Biochemist: The most distinctive residue at this site is a phenylalanine, the only aromatic side chain the target offers there, in a helix lined mostly with small and nonpolar residues. The target is a YbaB/EbfC family DNA-binding protein from Actinomadura logoneensis, and the binder is a 69-residue minibinder.

Target sequence: MPIDTTEMFEELDMDAIEREERLVRLLSEVTFEEHSRDGVISVTCDGWGELVDIQLKATPTRASETGDFGQEIVDLAARAASSARQHQDELKEQLNIFTGEY
Starting binder sequence: MSIRELFKEKLKEIKKDPKEFVKSGKYLDFYANMAKLALKMEDPETTAELLNEIAEEIVEIPEEVEKEE

Structural biologist: That phenylalanine is the target's F69. The binder meets the site with its helices 3 and 4, and its Y31 packs against F69. Everything we discuss, structures and binding effects alike, is computed, not measured.

Biochemist: Take the first variant: A to L at position 35 in helix 3, and V to A at position 59 in helix 4. How does it fare?

Structural biologist: It is predicted to bind far worse, so the starting design remains the incumbent. A35 only grazes the target's I54 and I73, while V59 packs against P60, T61 and R62. Neither new side chain gets a reliable modelled position. Perhaps leucine is too bulky at 35 or alanine too small at 59; the pair can't say which.

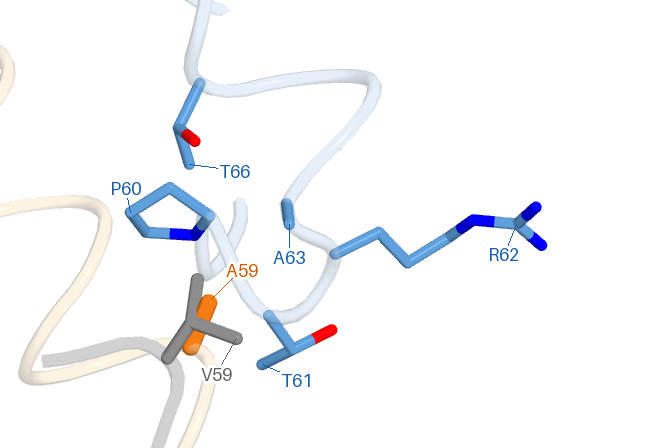
Close-up of V to A at position 59 near the target's P60, T61 and R62, with the old side chain gray, the new one orange and the target's residues blue. Dashes in these pictures mark polar contacts in a single prediction; some don't hold up in repeat predictions, and the text doesn't count them.

Biochemist: Next, L to Y at position 28 in helix 3, with E to M at position 56 in helix 4.

Structural biologist: This pair is predicted to be harmful, and the incumbent stays. L28 packs on the target's L56, K57, A58 and T59, but Y28 keeps only L56. M56 still packs on T66, as E56 does. Elsewhere, the binder's K36 loses its salt bridge with the target's D53. Tyrosine's extra size and polarity may suit position 28 poorly.

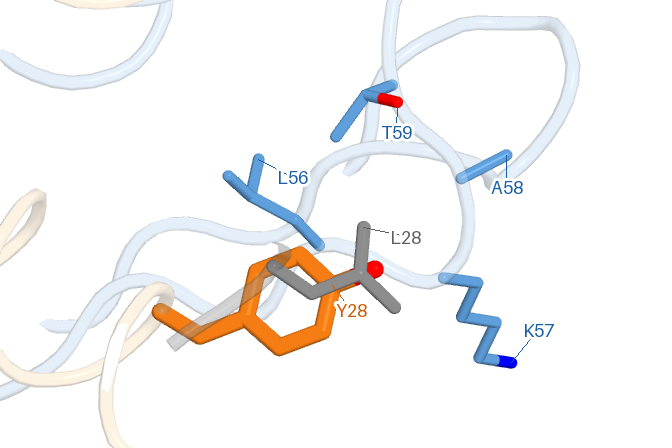
Close-up of L to Y at position 28 near the target's L56, K57, A58 and T59.

Biochemist: What about Y to H at position 27 together with L to A at position 39, both in helix 3?

Structural biologist: Much poorer predicted binder; no change of incumbent. Y27 packs on the target's T59, and L39 on its L51, V74 and A77. The model places neither replacement with confidence. Alanine probably leaves too little nonpolar surface at 39, though histidine could share the blame.

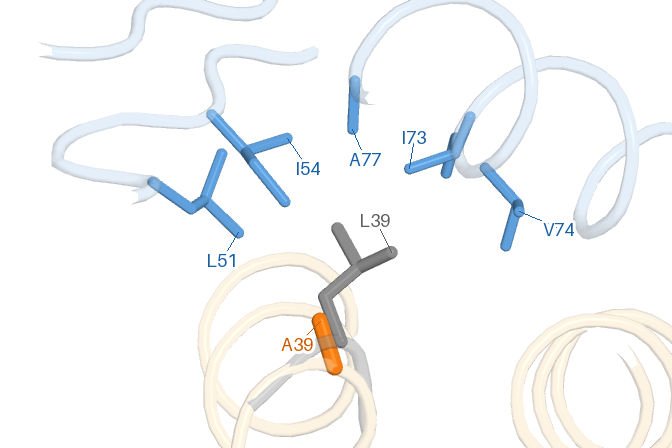
Close-up of L to A at position 39 near the target's L51, V74 and A77.

Biochemist: Two helix 4 mutations now: A to S at position 48 and N to T at position 52.

Structural biologist: They are predicted to be harmless, with binding about level, and the incumbent is kept. S48 trades A48's packing on the target's Q71 for a hydrogen bond to it. N52 uses its side chain to hydrogen bond with the backbone of G67 and G70; T52 gives that up but packs on T66 and G67. The gains and losses may roughly cancel.

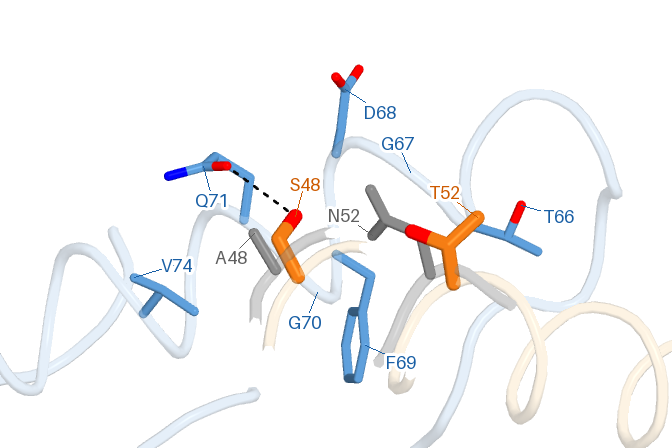
Close-up of N to T at position 52 and A to S at position 48 near the target's T66, G67, G70 and Q71.

Biochemist: Then K to F at position 36 in helix 3, with E to L at position 56 in helix 4.

Structural biologist: This variant is predicted to bind better and becomes the incumbent. K36 packs on the target's L51, D53 and I54 and pairs with D53's charge. F36 gives up that salt bridge and packs on L51, V52 and I54. L56 keeps T66 and adds A63, while the binder's K40 gains a salt bridge with E50. Replacing two charges with nonpolar side chains plausibly suits these surfaces, but the credit is shared.

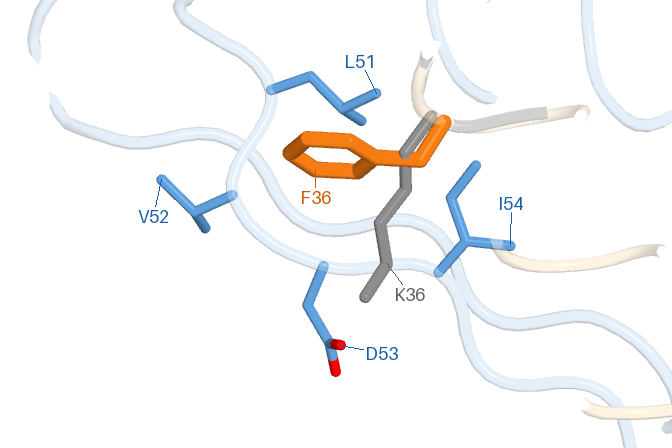
Close-up of K to F at position 36 near the target's L51, V52, D53 and I54.

Biochemist: On that new background, Y to W at position 31 and L to E at position 39, both in helix 3?

Structural biologist: Strongly harmful, by prediction, so the incumbent holds. Y31 packs on the target's L56, T59, F69 and I73; L39 still covers L51, V74 and A77. Neither new side chain settles into a dependable position. A negative charge at 39 would face nonpolar residues, a likely problem, but tryptophan's larger size isn't cleared.

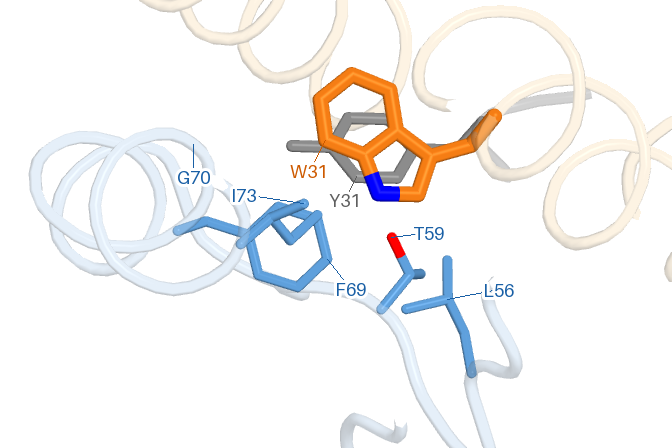
Close-up of Y to W at position 31 near the target's L56, T59, F69 and I73.

Biochemist: The same L to E at position 39 comes up again, now with L to S at position 56.

Structural biologist: Again the variant is predicted to bind far worse, and the incumbent is unchanged. L56 packs on the target's A63 and T66, contacts the model can't confidently assign to S56, nor can it place E39. E39 now fails in two different pairings, which adds to the suspicion about charge there without isolating it.

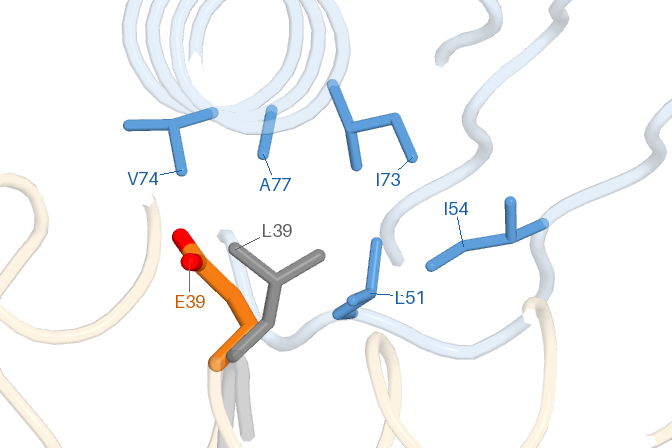
Close-up of L to E at position 39 near the target's L51, V74 and A77.

Biochemist: How about L to F at position 28 in helix 3, plus L to M at position 51 in helix 4?

Structural biologist: A far poorer predicted binder, and the incumbent stays. F28 keeps the target's A58 and T59 but loses K57. The binder's L51 packs on G70 and I73, whereas M51 has only a faint touch on G70. N52 also loses its contacts with T66. The longer, more flexible methionine may fill the spot at 51 less well, though phenylalanine's bulk at 28 is also suspect.

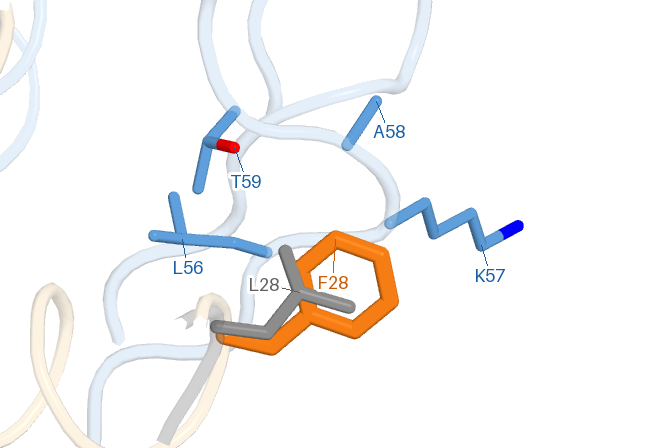
Close-up of L to F at position 28 near the target's K57, A58 and T59.

Biochemist: Now F to L at position 36, with L to V at position 51.

Structural biologist: It is predicted to be severely harmful, so neither mutation is carried forward. F36 packs on the target's L51, V52 and I54, and the binder's L51 on G70 and I73. Both replacements lack a trustworthy placement. Each is nonpolar but smaller, so lost contact area is a reasonable guess, at one position or both.

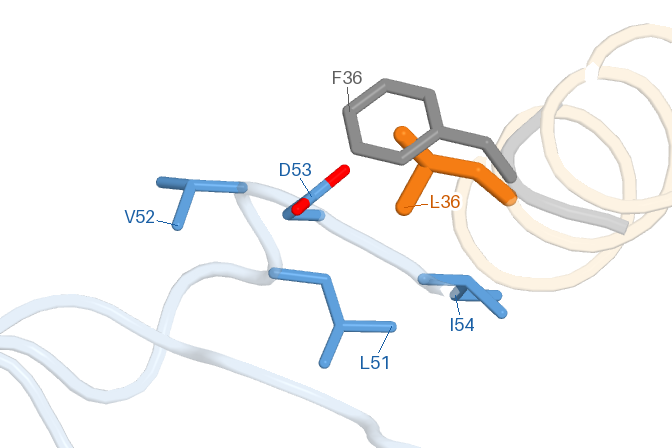
Close-up of F to L at position 36 near the target's L51, V52 and I54.

Biochemist: Back in helix 3, Y to S at position 31 and L to Y at position 39?

Structural biologist: The prediction is much worse binding, and the incumbent survives. Y31's contacts with the target's L56, T59, F69 and I73 can't be confidently reassigned to S31, nor L39's with L51, V74 and A77 to Y39. Serine has no ring to set against F69, which probably hurts, but Y39 changes too.

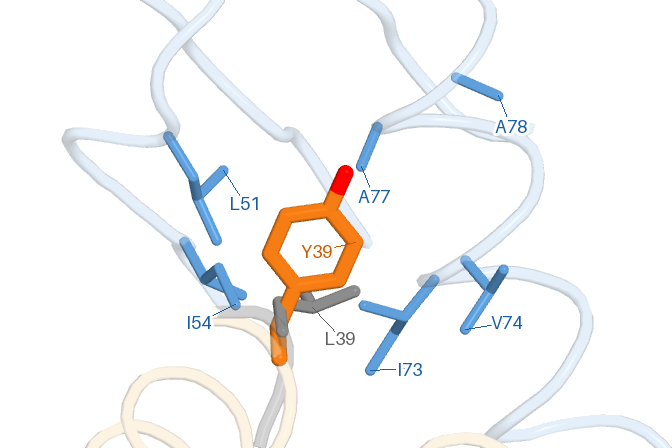
Close-up of L to Y at position 39 near the target's L51, V74 and A77.

Biochemist: A subtler swap, L to I at position 39, comes with V to D at position 59.

Structural biologist: Even so, this variant is predicted to bind far worse, and the incumbent remains. I39 holds on to the target's L51 but loses V74 and A77. D59 hydrogen bonds to T61 and packs on it, yet loses V59's packing on R62. Isoleucine's different shape may explain the lost reach, but aspartate's charge is an equally open suspect.

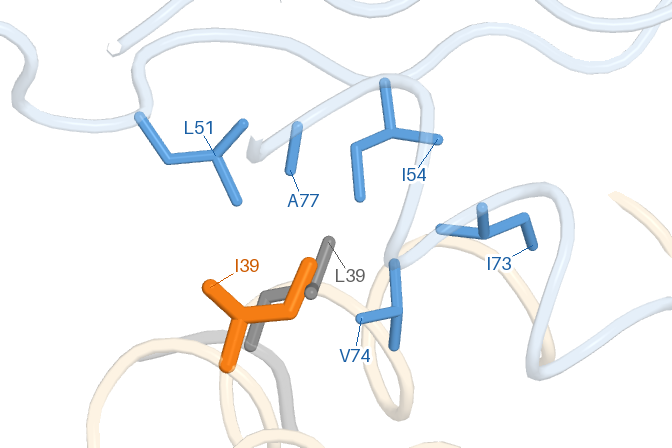
Close-up of L to I at position 39 near the target's L51, V74 and A77.

Biochemist: In helix 4, V to I at position 59 and E to K at position 60.

Structural biologist: Predicted to be helpful, this pair becomes the new incumbent. V59 packs on the target's T61 and R62, and I59 adds P60. Neither E60 nor K60 holds a steady contact with the target. The larger nonpolar side chain at 59 offers a likely reason, though a contribution from K60 can't be excluded.

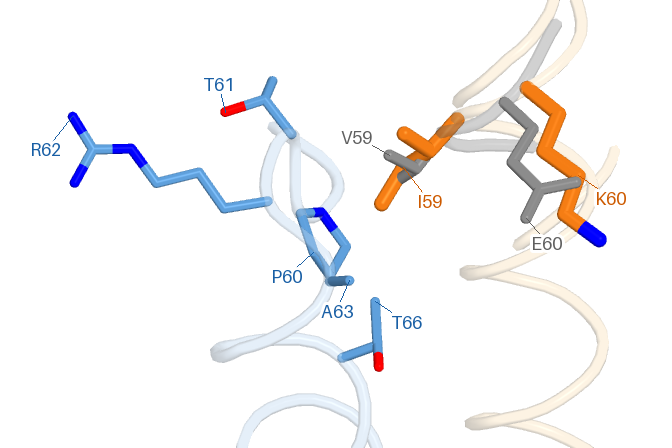
Close-up of V to I at position 59 and E to K at position 60 near the target's P60, T61 and R62.

Biochemist: Two more in helix 4: I to V at position 54 and P to K at position 62.

Structural biologist: This variant is a better predicted binder and takes over as the incumbent. The contacts don't explain why. Position 54 has no steady target contact before or after, and K62 merely brushes the target's T59. Y27 gains packing on T59, while F36 and L39 lose theirs on I54.

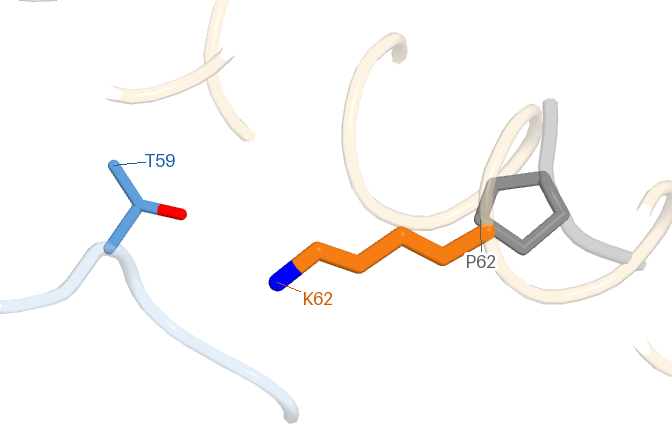
Close-up of P to K at position 62 near the target's T59.

Biochemist: Then Y to F at position 31, with F to K at position 36.

Structural biologist: That is predicted to be strongly harmful, so both are dropped. F31 keeps all of Y31's packing, on the target's L56, T59, F69 and I73. K36 packs on L51, D53 and I54 but loses V52, and K40's salt bridge with E50 disappears. Restoring a charge beside nonpolar residues may be costly, but losing tyrosine's hydroxyl could matter too.

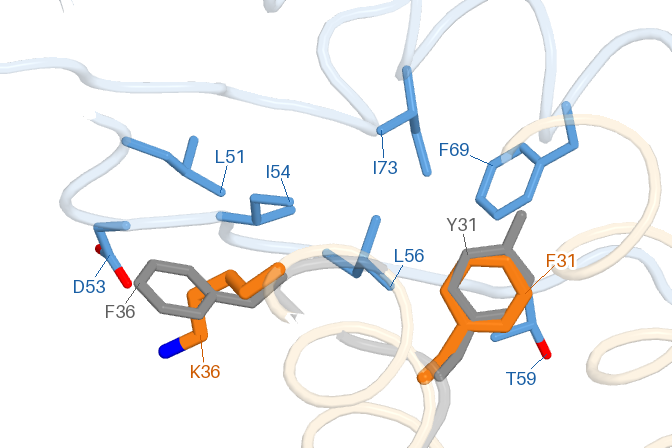
Close-up of Y to F at position 31 and F to K at position 36 near the target's L51, D53, L56 and F69.

Biochemist: What of A to P at position 32 in helix 3, and L to E at position 56 in helix 4?

Structural biologist: It is predicted to bind far worse, leaving the incumbent in place, despite some new contacts. A32 packs on the target's L56 alone; P32 also reaches I54 and Q55. E56 forms a salt bridge with R62 but gives up L56's packing on A63 and T66. Proline tends to disrupt helices, a plausible cause, but the return of charge at 56 is another.

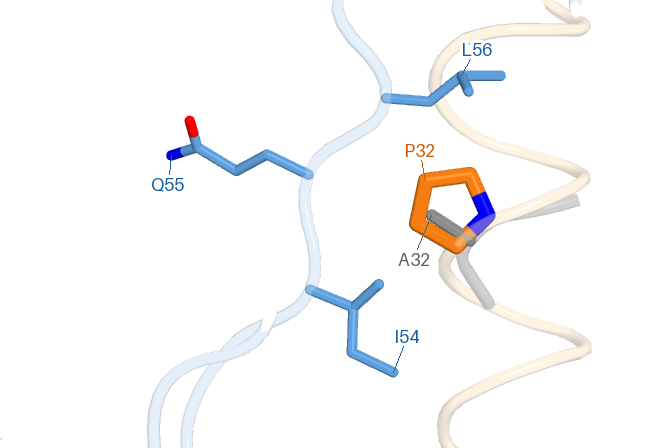
Close-up of A to P at position 32 near the target's I54, Q55 and L56.

Biochemist: And F to A at position 36, with A to S at position 55 in helix 4?

Structural biologist: The predicted effect is neutral, and the incumbent is retained. F36 packs on the target's L51 and V52, while A36 scarcely meets L51 and I54. S55 keeps A55's packing on P60 and T66. K40 swaps its salt bridge with E50 for packing on L51. The contacts don't clearly explain why so much lost packing costs so little.

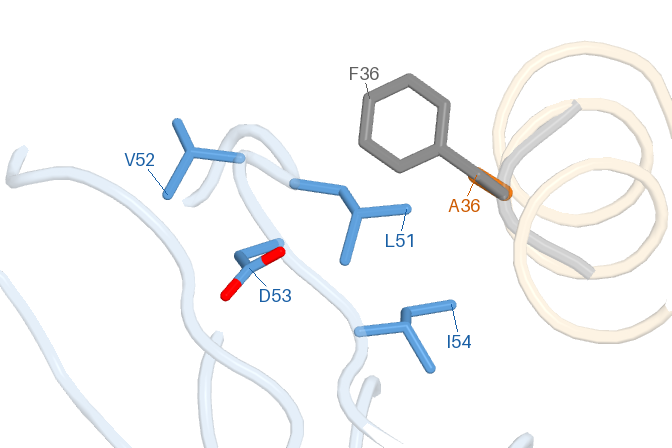
Close-up of F to A at position 36 near the target's L51, V52 and I54.

Biochemist: So which design stands as the overall best?

Structural biologist: The one carrying F36, V54, L56, I59, K60 and K62, predicted to bind far better than the start.

Best binder sequence: MSIRELFKEKLKEIKKDPKEFVKSGKYLDFYANMAFLALKMEDPETTAELLNEVALEIIKIKEEVEKEE

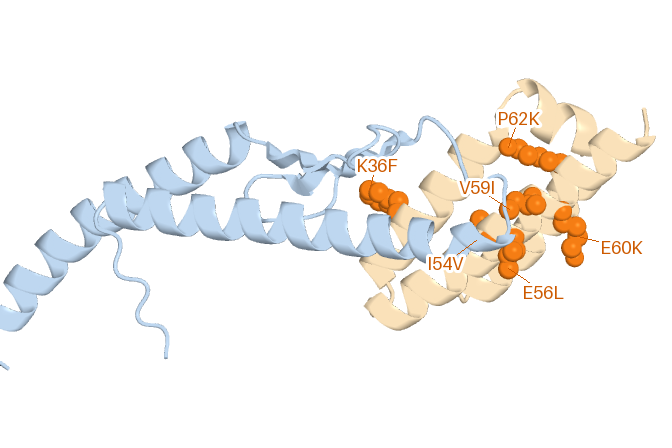
The whole complex, target pale blue and binder pale orange, with the side chains that differ from the starting design as orange spheres.

Biochemist: What does this target want from a binder?

Structural biologist: The predictions favor a nonpolar core along helices 3 and 4. At 39, leucine covers the target's L51, V74 and A77; alanine, glutamate, tyrosine and isoleucine all sit in far worse variants. Leucine is also favored at 28 and 51, and tyrosine at 31, beside F69. Every test of these positions is paired, so the blame is never fully isolated.

Biochemist: And around the edges?

Structural biologist: At 59, isoleucine looks best against P60, T61 and R62, with alanine and aspartate in poor variants. At 56, leucine is favored over serine or glutamate. Position 36 is less clear: phenylalanine arrives with a gain and lysine returns with a loss, yet alanine is about as good, so the ring may not be essential. Positions 48, 52 and 55 appear tolerant of small polar side chains. What to avoid, on these predictions, is charge facing the nonpolar patches, and proline within helix 3, though that last warning rests on one paired variant.